Engineer: An arginine ringed by antibody carboxylates marks this site on a bacterial HI0074 family nucleotidyltransferase substrate-binding protein.

The target: MDNDVRWKQRLDNFRKAILQLTEFIEKPELNKFEKQGLIQCFEYTFELAWKTMKDYLEEQGFTIKSPRMAIQTGFQIQLLQDGHVWIDALEKRNLMAHTYDENLTNEAEGLIRTSYYAMLQALFCALEGMA

The starting Fv: VH: QVQLVQSGAEVKKPGASVKVSCKVSGYSITDLGVHWVRQAPGKGLEWMGGFEPVFNKTIYAQKFQGRVTMTEDTSTDTAYMELSSLRSEDTAVYYCATDDLESTSVSKLDPWGRGTLVTVSS VL: QSALTQPPSASGSPGQSVTISCTGTSSDVGGLSVTSWYQQHPGKAPKLMIYETFKRPSGVPDRFSGSKSGNTASLTVSGLQAEDEADYYCSSYDSSKSIHVFGTGTKVTVL

The two are predicted to dock like this:
């Protein structure tokens, strides 16, 4: 019964993605291939995060049609504590998937390490506490 | 499709206030960020402020803080921009424009109203 | 926040390409930050031409393209046509402050 609840099923995948992201974060020096892996892992984890949040919020009776609506509603009900970081991540993830140059890759790594990883962990912990 | 219908042109004297309306149709105003951008004759676009629905807050450009108030009436799906203590330099076309919550983009304004000319003359 | 810097004018003959620059900082135009571009004909409201630095909305011809290098975003209009004569504005969004910033504008003349 509980395993059929859509957001709890997606939370399991979100957990696995967080664990993989953690492996990258715990390695302080990444080579260029590992930096690409970090970015890809972040994008996958971010997608799972907002979709898990969407499924949870829809179970709570909200209508969620986009990542922005999920972030708005999550912030308003205090599921999310820092809406600015979430909006920043949403904006910047669009260019992260493209392999432009080393400067963009290093900026992406920096943002993930200093801001986005903690942002994702906080949401995961909040949702896990409600499961 | 979202449509924005703005109130008609206004002529005001220095020191007065003006309140421009922007009626949203085809969508609920609660799902949009309504922004106000002005353009003086022969000049560029200048963002005045807007409603950020993610934070449920209105943000004003620093230049206009203290003189501008932006409000919304959800029962009529109408946004308002009121500018007080008008000066001749406030003569401009005032546009409303929207940021759609269903969009994944946070950096674009689309669509725009047709503009409201406010003329400040003595 | 200062306006983004654009050249005041640019011109080209029909069929040529015109590129308009938009220079800001690493916090608004540079790096992973994105920009938008608007076209404005006289007496008309601005029309969105490019968003997220590179993307065109539905109905915008593919001869309009966006690019970026360092702290400078660019709009290129290829195959220049008479109807492309307009003012063009870039914009950025500062997500930390929730503010929009417009460029100073560029008048494009088709010769």

Analyst: That is R68, salt-bridged to H:E52 and H:D99. H: and L: mark the heavy and light chains, target residues have no prefix, and each chain is numbered sequentially. All structures and outcomes here are predicted, not measured.

Engineer: What does L to V at position L:32 do?

Analyst: Predicted affinity decreases sharply. The CDR-L1 leucine nestles among K92, L95, M96, E107 and A108, its backbone hydrogen-bonding to E107. Valine yields no reliable pose, perhaps because it is too short for this helical pocket.

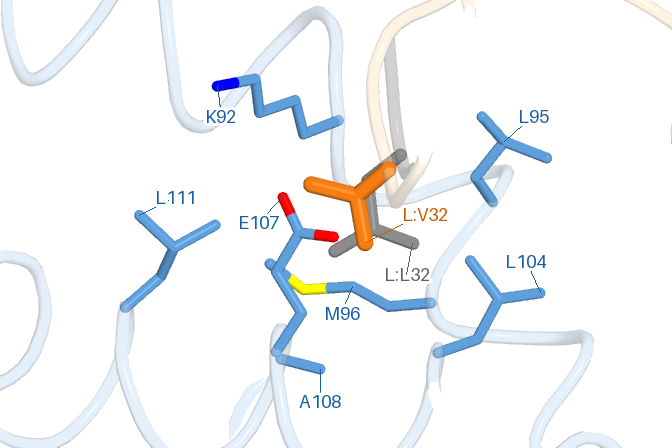
L to V at position L:32, old side chain gray and new orange, with target K92, L95, M96 and E107 in blue. Here and below, any dashes link polar atoms that lie close in one sampled model; some don't hold up in repeat predictions, and the text doesn't count them.

Engineer: And L to E at position L:32?

Analyst: It ranks far lower, and the complex cannot be placed with confidence. Burying a charge among leucine's mostly nonpolar contacts is probably costly.

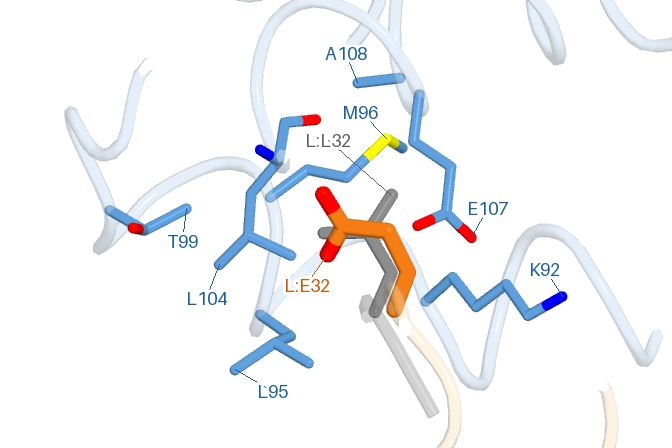
L to E at position L:32, with K92, M96 and E107.

Engineer: L to I at position L:32?

Analyst: That ranks lower. Isoleucine keeps the E107 bond but trades L95 and A108 for L104 and L111, while H:S107 gains a hydrogen bond to E91. Shape seems to matter beyond hydrophobicity, so leucine stays.

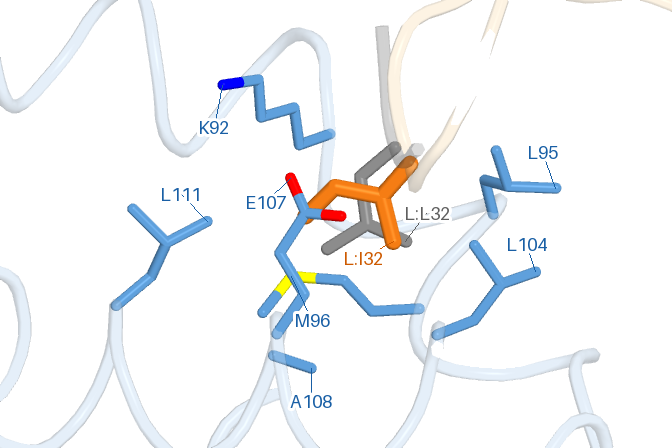
L to I at position L:32, with M96, L104 and L111.

Engineer: What about N to D at position H:56 with T to D at position H:104?

Analyst: Predicted affinity hardly moves, and neither is kept. H:56 gives up a faint contact with Q76, aspartate rests against P67 as threonine does, and H:D100 loses its backbone bond to R68. Neither new charge finds a partner.

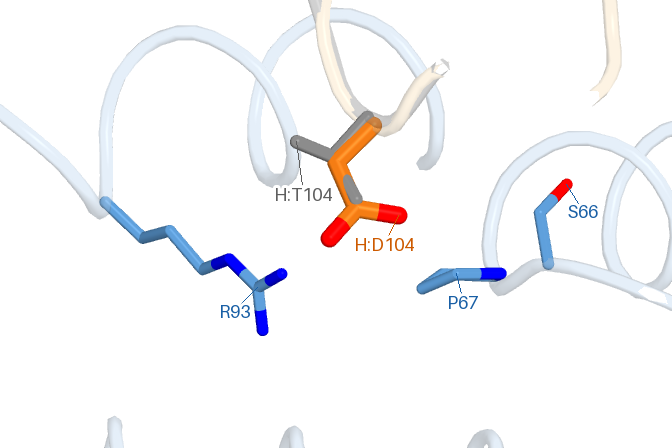
T to D at position H:104, with S66, P67 and R93.

Engineer: T to I at position L:35?

Analyst: It ranks about level and is dropped. Neither residue consistently reaches the target. Elsewhere, H:S107 bonds to E91 and L:V34 leaves L95.

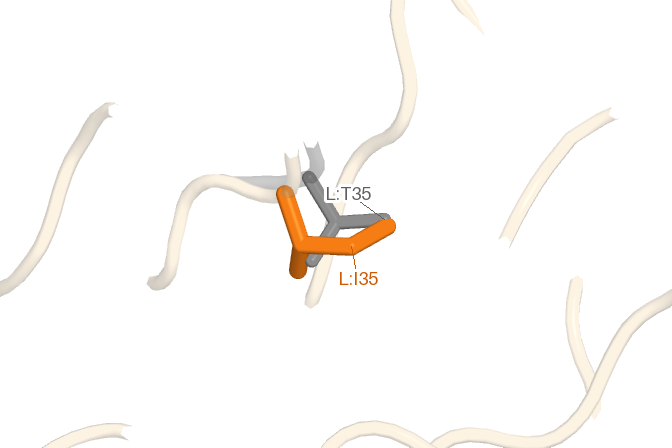
T to I at position L:35, with no target residue close enough to draw.

Engineer: V to P at position H:106?

Analyst: The rank is essentially unchanged, so valine stays. Proline retains the packing against R68 and E91 but loses I87, a contact that seems dispensable here.

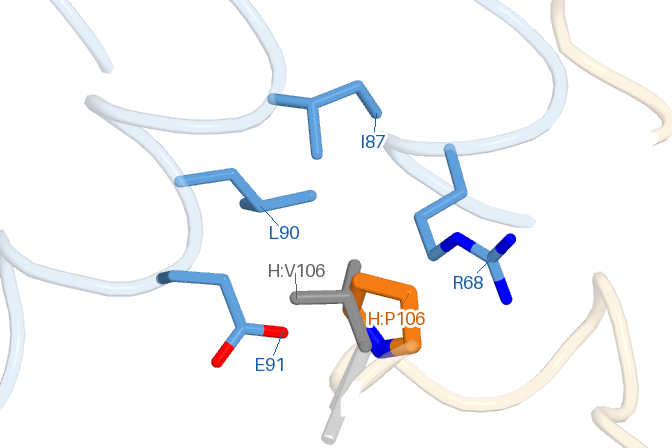
V to P at position H:106, with R68, I87 and E91.

Engineer: This round combines F to W at position H:55 and L to Q at position L:32. What happens?

Analyst: Predicted affinity decreases greatly. In the working design, H:F55 lies against F75, G83 and H84, and L:L32 fills its pocket. The variant has no trustworthy pose, and this round cannot apportion the blame.

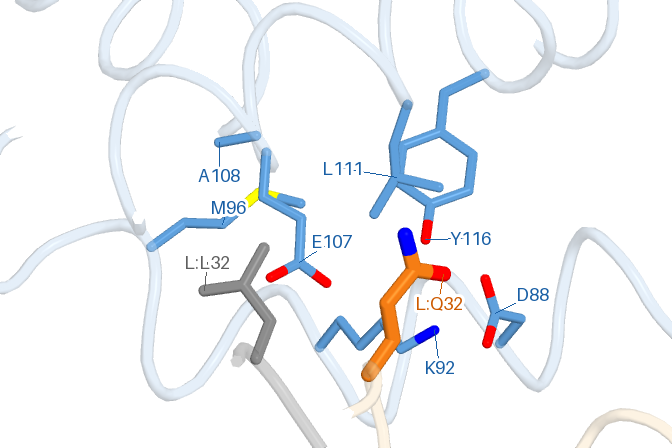
L to Q at position L:32, overlaid on the earlier design's pose, with K92, M96 and E107.

Engineer: L to F at position L:32?

Analyst: Phenylalanine ranks lower. It additionally reaches T99, L104 and L111, but the backbone bond to E107 disappears, as does L:V34's contact with L95. The bulkier ring may displace the loop.

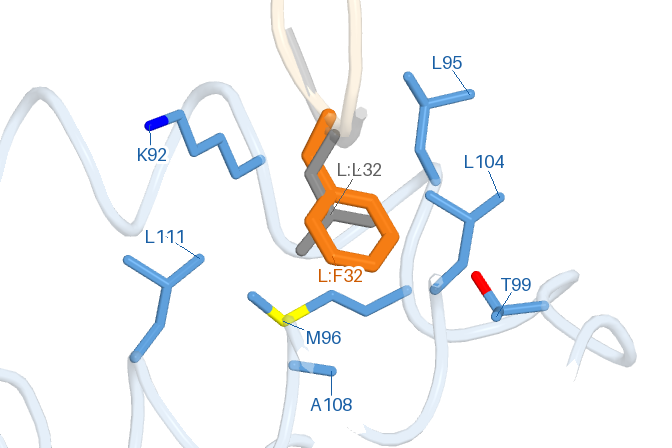
L to F at position L:32, with L95, M96, T99 and L111.

Engineer: And F to W at position H:55 alone?

Analyst: Predicted affinity decreases. Tryptophan keeps F75 and H84 but loses G83, suggesting the larger ring sits less snugly. The drop is milder than with glutamine at L:32 included, so that mutation probably adds its own penalty.

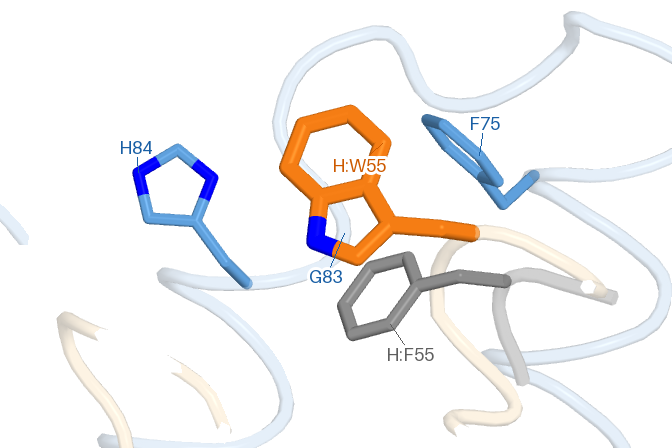
F to W at position H:55, with F75, G83 and H84.

Engineer: V to L at position H:54?

Analyst: This ranks higher and becomes the working design. Valine touches Q72 and I87, whereas leucine extends to F75, G83 and H84, taking over G83 from H:F55. Its extra length plausibly fills this patch better. The backbone bond to S66 also passes from H:L101 to H:E102.

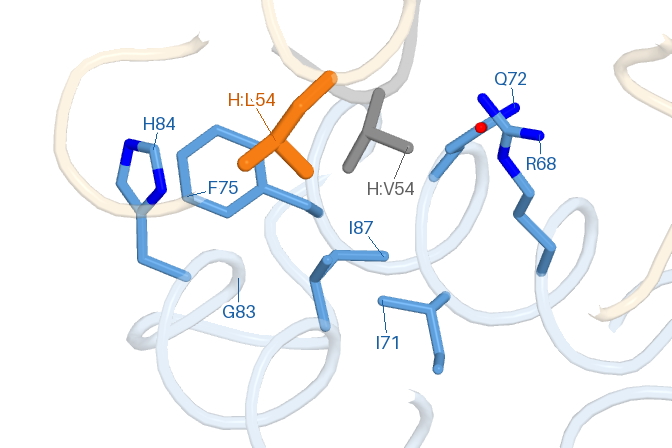
V to L at position H:54, with Q72, F75, G83 and H84.

Engineer: D to V at position H:100, plus L to Y at position L:32?

Analyst: The pair ranks lower and is discarded, although H:L54 gains I71 and I87. H:100 still bonds to R68 through its backbone. Tyrosine keeps leucine's neighbors but replaces the E107 bond with one to L104's backbone. That resembles phenylalanine's loss, though removing an acid near R68 could also matter.

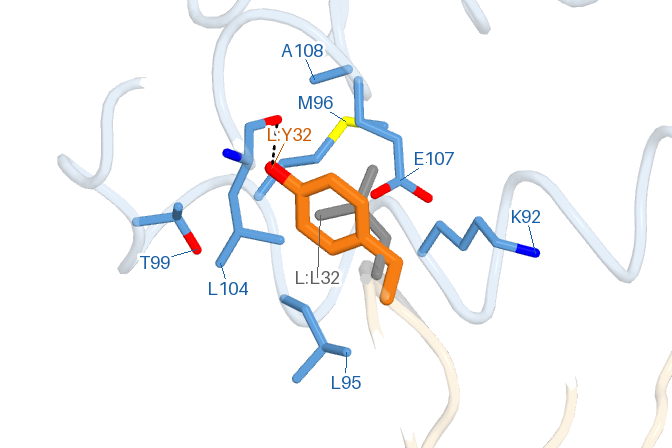
L to Y at position L:32, with M96, L104 and E107.

Engineer: F to Y at position L:54?

Analyst: Predicted affinity holds steady, and phenylalanine remains. Either CDR-L2 ring leans on L95, and the added hydroxyl makes no new bond to the target.

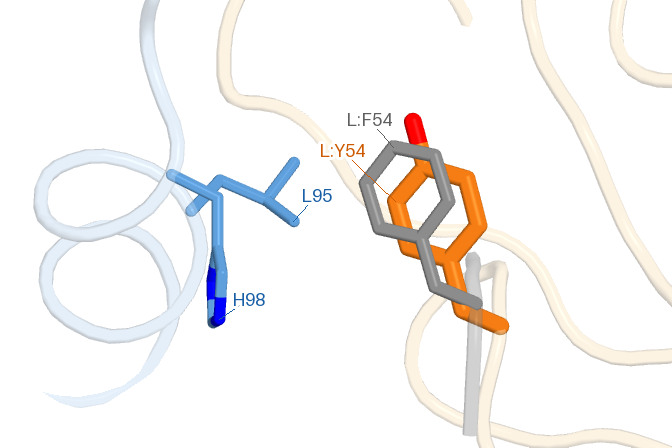
F to Y at position L:54, with L95 and H98.

Engineer: T to D at position H:104, with S to Y at position L:96?

Analyst: Predicted affinity increases, and both mutations are carried forward. Serine only grazes H84, while tyrosine covers H84, V85 and D88 and bonds to H84 through its backbone. Aspartate keeps P67 and adds a salt bridge to R93. Broader packing and charge pairing could each help, but neither mutation is tested alone.

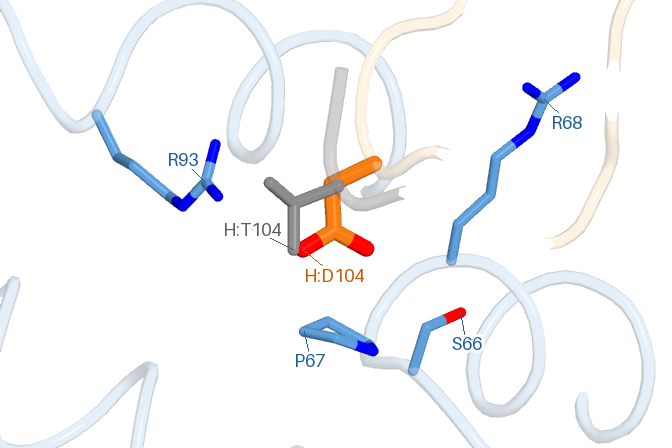
T to D at position H:104, with P67, R68 and R93.

Engineer: S to N at position L:95?

Analyst: It ranks higher and joins the working design. Asparagine keeps serine's packing against I87 and D88 and loses the backbone bond to H84, but hydrogen-bonds to E91 as well as D88. Its longer amide seems suited to bridging these acids. Meanwhile, H:S103 and H:D104 gain hydrogen bonds to R68, and the R93 salt bridge disappears.

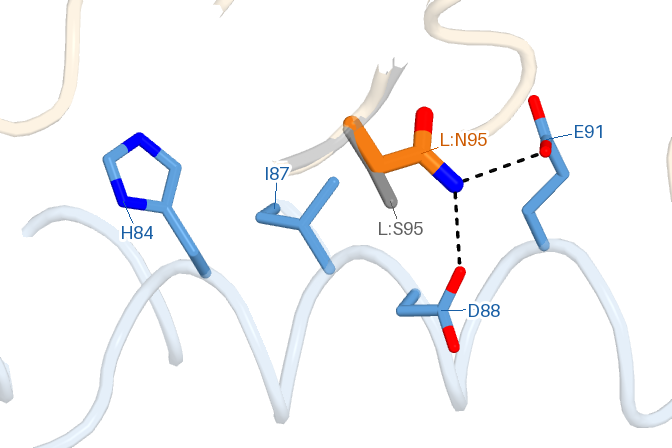
S to N at position L:95, with H84, I87, D88 and E91.

Engineer: Which design is best overall?

Analyst: The one carrying H:L54, H:D104, L:N95 and L:Y96. It ranks far higher than the start, with a confidently predicted interface.

Its sequence: VH: QVQLVQSGAEVKKPGASVKVSCKVSGYSITDLGVHWVRQAPGKGLEWMGGFEPLFNKTIYAQKFQGRVTMTEDTSTDTAYMELSSLRSEDTAVYYCATDDLESDSVSKLDPWGRGTLVTVSS VL: QSALTQPPSASGSPGQSVTISCTGTSSDVGGLSVTSWYQQHPGKAPKLMIYETFKRPSGVPDRFSGSKSGNTASLTVSGLQAEDEADYYCSSYDNYKSIHVFGTGTKVTVL

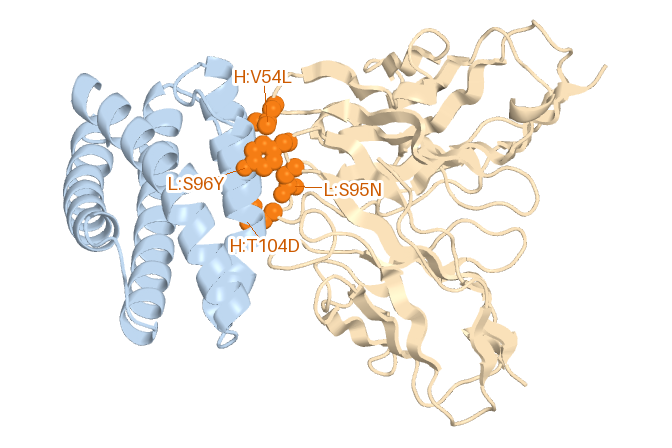
The whole final complex, target pale blue and binder pale orange, with side chains that differ from the start as orange spheres.

Engineer: So what does this target want from a binder?

Analyst: The predictions favor leucine at L:32, in the pocket around L95 and M96, with its backbone bonded to E107. Against F75 and H84, they favor leucine at H:54 beside phenylalanine at H:55. In CDR-L3, an amide at L:95 suits D88 and E91, while tyrosine at L:96 is favored jointly with aspartate at H:104. CDR-H3 holds R68 through backbone bonds and H:D99, and K65 through H:E102, though no round tests those acids.

The mutations to avoid are shorter, beta-branched, acidic or aromatic residues at L:32, probably glutamine there too, and tryptophan at H:55. In those places, a matching shape appears to count for more than extra bulk.